# Editing an antibody Fv against the glutamate mutase sigma subunit

The target is the sigma subunit of bacterial glutamate mutase, the enzyme's vitamin B12-binding component. The modelled site covers its C-terminal helix, parts of two other helices, and neighbouring loops and strands, mixing charged side chains with small alanine surfaces.

Target sequence: MSSKGTLVLGVIGADIHNIGITILASALRASGFNVVSLGILVSQEEFVKAAIETAADAILVSSLCGHGELDCPGLREKCTEAGIGNILLYVGGNVVVGKQDWEPVAGKFAAMGYDRAYPPGATPQRVIEDLTADLSARVEARA

Starting Fv: VH: QVQLQESGPGLVKPSQTLSLTCSFSGFSAKSSLLGIGWIRQPSGKGLEWLAYIWSKGDINYNPSLKSRLTISKDTSKNQVSLKITSVTAADTAVYFCARVYRRYFVYWGQGTLVTVSS VL: DIQMTQSTSSLSASVGDRVTITCRASQRLYARLAWYQQKPGKAVKLLIYYTNSLQSGVPSRFSGSGSGTDYTLTISSLQQEDFATYFCQQFMSTAVTFGQGTKLEIK

Backbone model:
Amino acid sequence: MSSKGTLVLGVIGADIHNIGITILASALRASGFNVVSLGILVSQEEFVKAAIETAADAILVSSLCGHGELDCPGLREKCTEAGIGNILLYVGGNVVVGKQDWEPVAGKFAAMGYDRAYPPGATPQRVIEDLTADLSARVEARA
Amino acid sequence: QVQLQESGPGLVKPSQTLSLTCSFSGFSAKSSLLGIGWIRQPSGKGLEWLAYIWSKGDINYNPSLKSRLTISKDTSKNQVSLKITSVTAADTAVYFCARVYRRYFVYWGQGTLVTVSS
Amino acid sequence: DIQMTQSTSSLSASVGDRVTITCRASQRLYARLAWYQQKPGKAVKLLIYYTNSLQSGVPSRFSGSGSGTDYTLTISSLQQEDFATYFCQQFMSTAVTFGQGTKLEIK
């Protein structure tokens, strides 16, 4: 049975909160994705290594304690150095501390090389829809 | 296969509005990371990005030209239009439309020459 | 605006040569750099995206490299059909910009 794609999923940095990532992984699997969950305390190097070993189509990064601006920079460059620079990168969870307008926050993560950034409370269904569309777009672009 | 084709007036007089149309086919993907962009190239010179229109309808303009540019789409006709107001000889160029993915241009039209001359 | 500089406007080389074309950005691009080939009378062709990812259908003699502000396109064994002008393009910012081009001429 073919899958809709292979996804590497994990919580970046020193964060130990895993409830949201577990729910997202379950929803993604139910939709027909092959999900490689790395759990918590994941380094950028571990994301890249797992993506290579599994031939992943996307890396989904969760940052749950507001440290996203500290933990997330550099992953796109590491992917490029490792020969997977075109991989889809998503980030979500509680990526900044406190309440902030979302548009500027999304802009910061886009500048870091993430294709999509999700505000707190974004549903798994939104992620599934976006990922399905983006994987189809990658086939059209021959990337 | 994805195809794009530009059409335009060929010749436009100074101070008039230049109107361009991009007709496209072979687009099946629906992602907000996809769009249509316009790029121009004056004779013997480099490439200049003009505008994007994204699948969800968001628009970005080159800031140096923003006051003179209008981009729109007609999804029923698979067309994107670009207008440039108050043209001068500096607007003489080959105009390309292209399929945009993640801000790089994956498929280009052949280009259409527009000359601004009295 | 992020300025893109291709310091060499034209290059002469022979079939079989290794050719390197350089591109410098006014600020870090975080790998968001593409290369294009333009031939007279033909549509512009994407060669490389994300610094070193080869577009489908592009021959394997083309490769890209670089980081920070400095990027290169390499043709490992130049072929007759590789006569063209080559442009780099940054897509770090929404306002994307191109280098001025490097024309590759065969001796």

Numbering runs sequentially along each chain rather than following an antibody scheme. All structures and binding effects here are computed predictions, not experimental results. Each round edits the baseline, meaning the best design so far.

## Round 1: heavy-chain p.Tyr107Glu and light-chain p.Tyr50Asp

Two aromatic residues become acids. Heavy-chain Tyr107 only grazes target Ala141 and Arg142, while light-chain Tyr50 rests against target Arg76, Gly85 and Asn86.

The pair scores far below the baseline and is dropped, with no reliable binding geometry to inspect. A short aspartate probably cannot cover the surface that Tyr50 does, though either edit could be responsible.

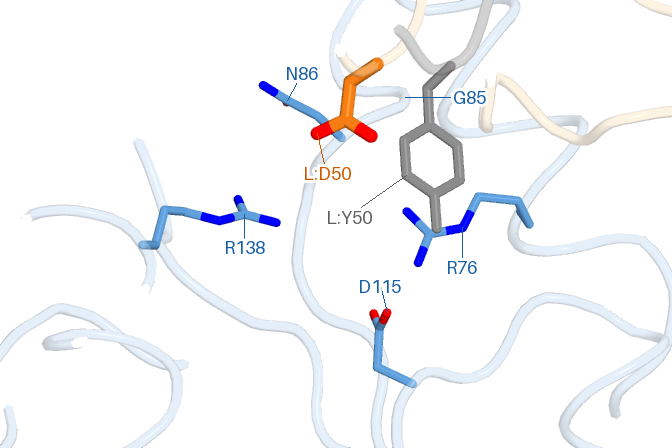
Light-chain p.Tyr50Asp, old side chain gray and new orange, with target Arg76, Gly85, Asn86, Asp115 and Arg138 in blue. These views use one predicted model apiece and draw its polar contacts as dashes; the description keeps to bonds found in a majority of the models.

## Round 2: heavy-chain p.Ser32Ala

This CDR-H1 edit removes a hydroxyl that hydrogen-bonds to target Arg116.

Predicted affinity is essentially unchanged, so serine stays. Alanine just brushes Arg116, while heavy-chain Tyr107 gains a hydrogen bond to the backbone of target Ala143 and light-chain Tyr49 loses contact with that residue. The serine's bond seems dispensable, or else compensated.

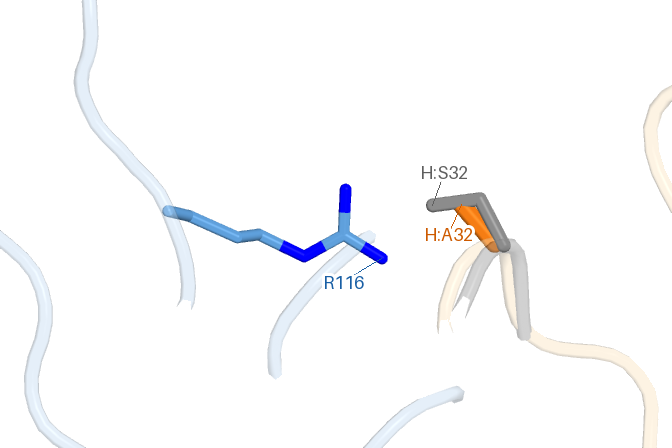
Heavy-chain p.Ser32Ala beside target Arg116.

## Round 3: heavy-chain p.Ser31Tyr

Tyrosine replaces a serine that sits against target Ala133 and hydrogen-bonds to Asp134.

The modelled interface deteriorates sharply, and the edit is discarded. The variant cannot be placed with confidence. A likely reason is that the ring needs more room beside the helix and carries its hydroxyl too far out to replace serine's.

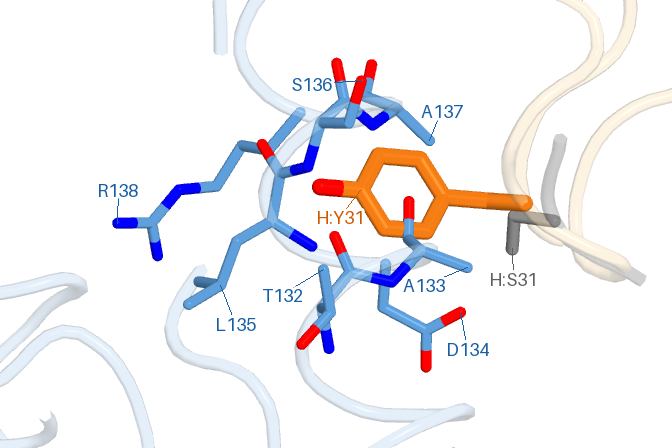
Heavy-chain p.Ser31Tyr overlaid on the baseline pose, beside target Thr132 through Arg138.

## Round 4: heavy-chain p.Leu34Val and light-chain p.Asn52Tyr

One side chain shrinks and another grows. Heavy-chain Leu34 contacts target Ala137, and light-chain Asn52 hydrogen-bonds to the backbone of target Thr80.

This variant is expected to be a much weaker binder and is set aside. No dependable complex emerges. Valine may fall short of Ala137, or tyrosine may disrupt the backbone bond, but the effects cannot be separated.

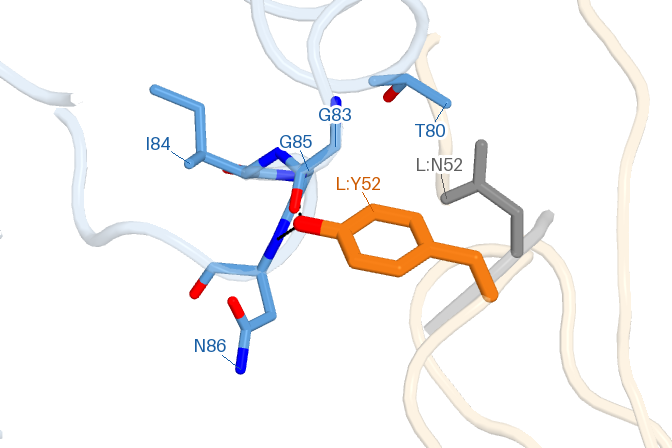
Light-chain p.Asn52Tyr with target Thr80 and Gly83 through Asn86.

## Round 5: heavy-chain p.Arg102Pro and light-chain p.Met92Lys

Proline replaces heavy-chain Arg102, which forms a salt bridge with target Asp115 and hydrogen-bonds to the backbone of Asn86 and Ile87, despite the nearby positive Arg76. Lysine replaces light-chain Met92, which lies against target Ala111.

Predicted affinity falls steeply, and neither edit is kept. The new contacts are uncertain. Proline cannot reproduce arginine's polar interactions and may distort CDR-H3, although the lysine's charge could also contribute.

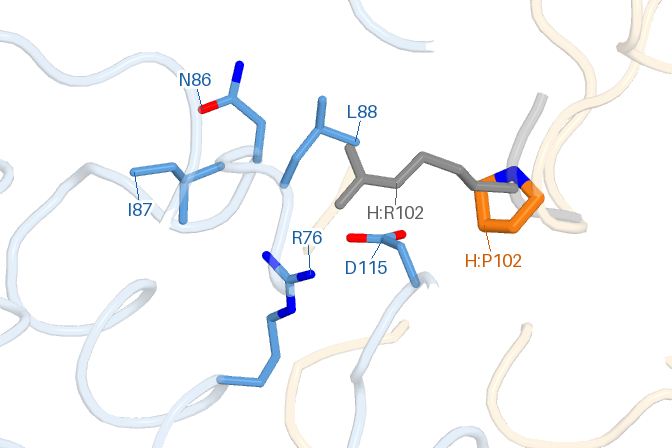
Heavy-chain p.Arg102Pro superimposed on the baseline pose, with target Arg76, Asn86, Ile87, Leu88 and Asp115.

## Round 6: heavy-chain p.Ala29Tyr

A large ring replaces an alanine that touches target Ser136 and Ala137 and hydrogen-bonds through its own backbone to Glu140.

The variant scores about level with the baseline, which keeps alanine. Tyrosine makes no lasting target contact, and light-chain Tyr49 loses target Ala143. However, heavy-chain Leu33 now meets target Asp115, and heavy-chain Tyr107 hydrogen-bonds to the target backbone at Ala141 and Ala143. Gains and losses plausibly cancel.

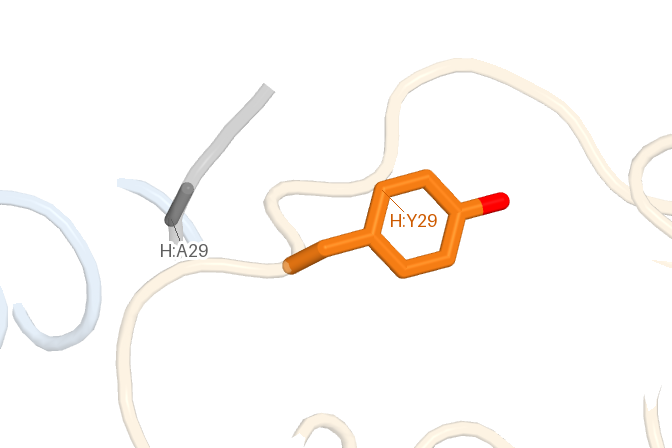
Heavy-chain p.Ala29Tyr, with the old binder overlaid on the new pose and no target residue near enough to draw.

## Round 7: heavy-chain p.Tyr101Leu

Leucine replaces a CDR-H3 tyrosine lying across target Ala137, Arg138, Ala141 and Ala143.

A large drop in predicted affinity leaves tyrosine in place. The complex is too uncertain to interpret, but hydrophobicity alone appears insufficient: a broad, flat ring probably covers this alanine-rich surface better than a branched side chain.

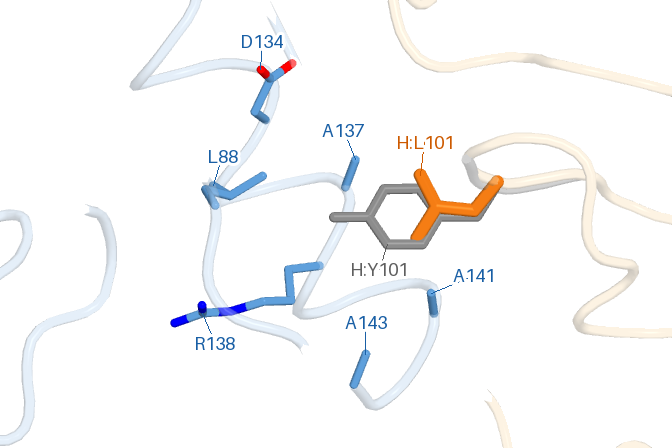
Heavy-chain p.Tyr101Leu overlaid on the baseline pose, near target Ala137, Arg138, Ala141 and Ala143.

## Round 8: heavy-chain p.Leu34Tyr

The leucine against target Ala137 now changes on its own, to tyrosine.

The result scores far below the baseline and is not retained. No convincing arrangement is found. Tyrosine may be too bulky here; a need for leucine's particular shape would also fit round 4, though valine is never tested alone.

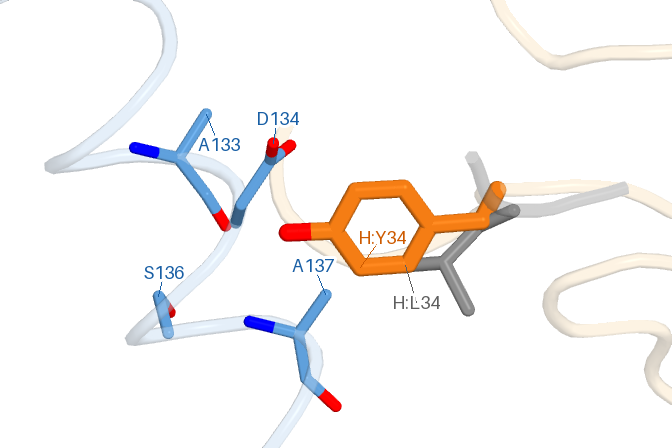
Heavy-chain p.Leu34Tyr placed on the baseline pose, with target Ala133, Asp134, Ser136 and Ala137.

## Round 9: heavy-chain p.Phe27His and p.Ser31Phe

Both edits lie in CDR-H1, where Phe27 skims target Glu140 and Ser31 engages target Ala133 and Asp134.

The modelled interface deteriorates severely, so the baseline stands. New contacts cannot be assigned reliably. Crowding and a lost hydrogen bond at heavy-chain position 31 would agree with round 3, but histidine may add its own penalty.

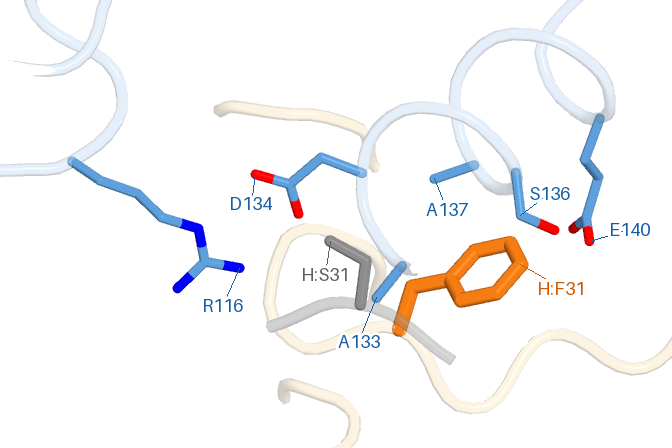
Heavy-chain p.Ser31Phe overlaid on the baseline pose, among target residues including Arg116, Ala133 and Asp134.

## Round 10: light-chain p.Met92His

Histidine replaces the CDR-L3 methionine resting on target Ala111.

Predicted affinity rises, and this becomes the baseline. Histidine keeps the Ala111 contact, while light-chain Tyr49 loses target Ala143. These contacts do not explain the gain, though a compact ring may cost less to immobilize than flexible methionine.

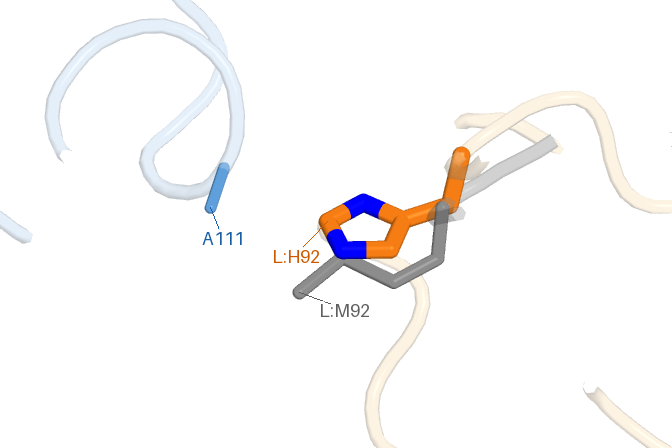
Light-chain p.Met92His beside target Ala111.

## Round 11: light-chain p.Ala31Glu

Glutamate replaces the CDR-L1 alanine tucked against target Thr80.

The variant is expected to be a far weaker binder and is dropped. Its placement is unresolved, but a long acidic side chain could crowd Thr80 and repel nearby target Glu77.

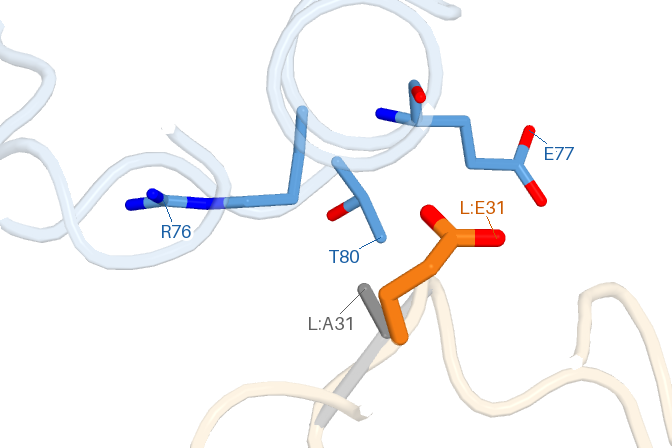
Light-chain p.Ala31Glu superimposed on the baseline pose, with target Arg76, Glu77 and Thr80.

## Round 12: heavy-chain p.Ile36Trp

Tryptophan replaces a CDR-H1 isoleucine that has no persistent contact with the target.

The modelled interface improves, and the edit joins the baseline. Tryptophan makes no sustained target contact either. Elsewhere in the heavy chain, Phe27 settles against target Glu140 and Leu33 against target Asp115, while Ala29 loses target Ser136. The benefit is probably indirect, with the larger residue adjusting how the loop sits.

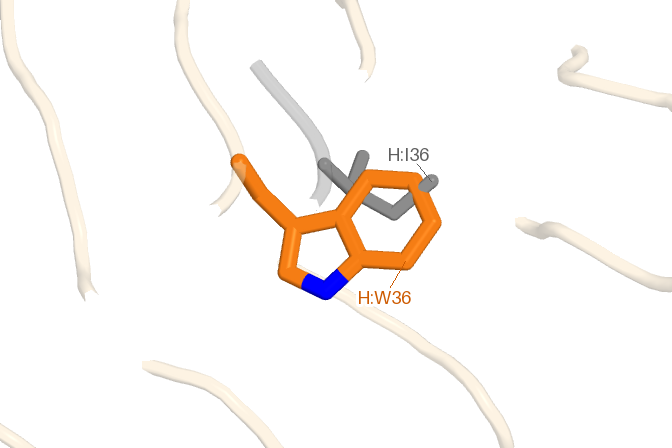
Heavy-chain p.Ile36Trp, with no target residue close enough to show.

## Round 13: light-chain p.Ser53Thr

This edit adds a methyl group to a CDR-L2 serine in glancing contact with target Asn86.

Predicted affinity holds about steady, and serine is retained. Threonine lightly brushes target Gly85, Asn86 and Arg142, apparently too loosely to matter.

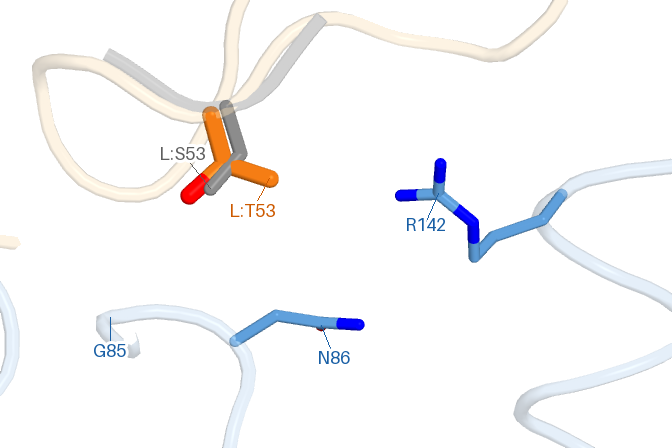
Light-chain p.Ser53Thr near target Gly85, Asn86 and Arg142.

## Round 14: heavy-chain p.Tyr101Asp and light-chain p.Arg28Glu

Both positions become acidic. In the current baseline, heavy-chain Tyr101 covers target Ala137 and Ala141, and light-chain Arg28 forms a salt bridge with target Glu77.

Scoring far below the baseline, the pair is rejected. There is no trustworthy geometry to examine. Losing the ring could suffice, as round 7 suggests, and reversing the charge facing Glu77 may add repulsion.

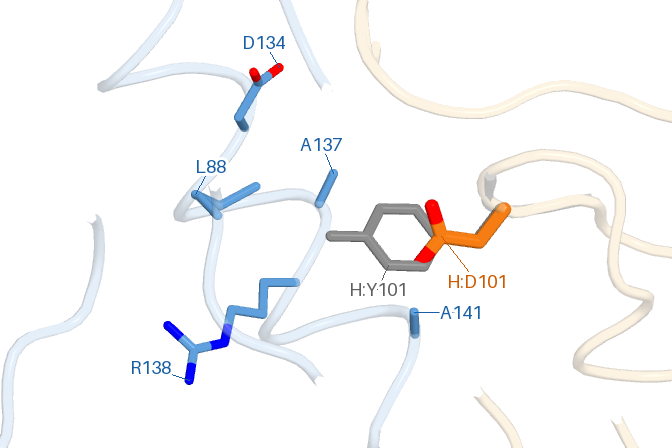
Heavy-chain p.Tyr101Asp overlaid on the baseline pose, with target Leu88, Asp134, Ala137, Arg138 and Ala141.

## Round 15: light-chain p.Ala31Thr and p.His92Tyr

Threonine replaces the alanine against target Thr80, and tyrosine replaces the histidine against target Ala111.

The pair scores above the baseline, and both edits are kept. Threonine contacts target Glu77 and Thr80 and hydrogen-bonds to the latter, whereas tyrosine only grazes Ala111. The salt bridge to Glu77 passes from light-chain Arg28 to Arg32, light-chain Thr51 loses target Thr80, and heavy-chain Tyr107 settles onto target Ala141. A small, neutral hydrogen-bonding residue plausibly fits where glutamate does not, but neither edit can be credited alone.

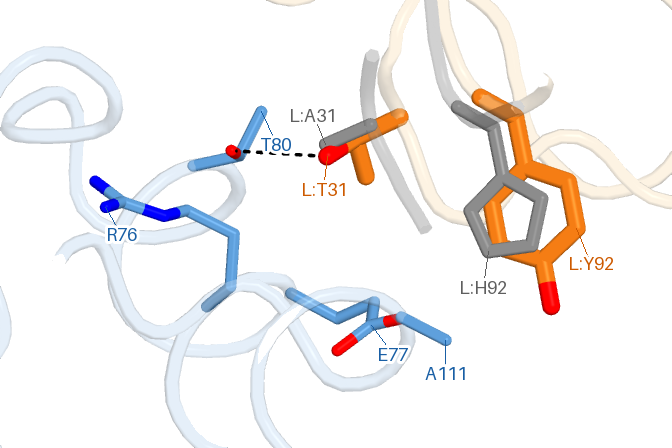
Light-chain p.Ala31Thr and p.His92Tyr with target Arg76, Glu77, Thr80 and Ala111.

## The resulting design: heavy-chain p.Ile36Trp, light-chain p.Ala31Thr and p.Met92Tyr

The round 15 design is the best overall and is expected to be a much stronger binder than the start.

Final Fv: VH: QVQLQESGPGLVKPSQTLSLTCSFSGFSAKSSLLGWGWIRQPSGKGLEWLAYIWSKGDINYNPSLKSRLTISKDTSKNQVSLKITSVTAADTAVYFCARVYRRYFVYWGQGTLVTVSS VL: DIQMTQSTSSLSASVGDRVTITCRASQRLYTRLAWYQQKPGKAVKLLIYYTNSLQSGVPSRFSGSGSGTDYTLTISSLQQEDFATYFCQQFYSTAVTFGQGTKLEIK

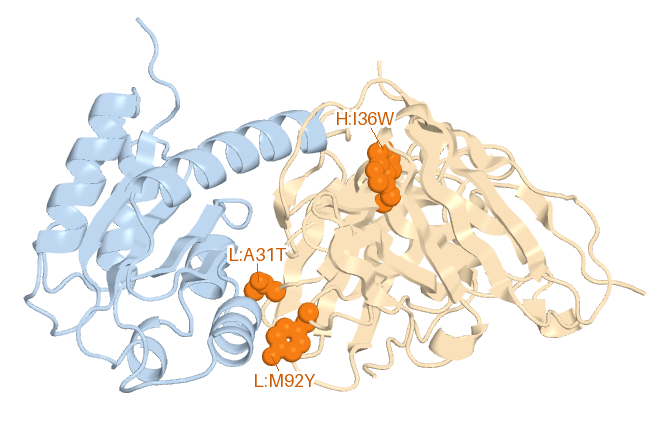
The final complex, target pale blue and binder pale orange, with side chains that differ from the start as orange spheres.

## What this target wants from a binder

Along the target's C-terminal helix, the predictions favor close shape matching by the heavy chain: an aromatic Tyr101 over Ala137 and Ala141, a medium-sized aliphatic Leu34 against Ala137, and a small Ser31 bonding to Asp134. They also favor tryptophan at heavy-chain position 36, probably as loop support.

The target's acids meet arginines in the final model: heavy-chain Arg99 pairs with Glu140, heavy-chain Arg102 with Asp115, and light-chain Arg32 with Glu77. Light-chain Tyr50 covers target Arg76 and Gly85, while light-chain Thr31 and Asn52 offer neutral hydrogen bonds to target Thr80. None of these contributions is tested in isolation. Near target Ala111, histidine is favored over methionine at light-chain position 92, and tyrosine is supported only alongside light-chain Thr31.

The predictions argue against bulky rings at heavy-chain positions 31 and 34, losing the ring at heavy-chain 101, and glutamate at light-chain 31. Every variant that adds an acid fares much worse, though most carry paired edits. Heavy-chain positions 29 and 32 and light-chain position 53 tolerate the substitutions tried, with no predicted gain.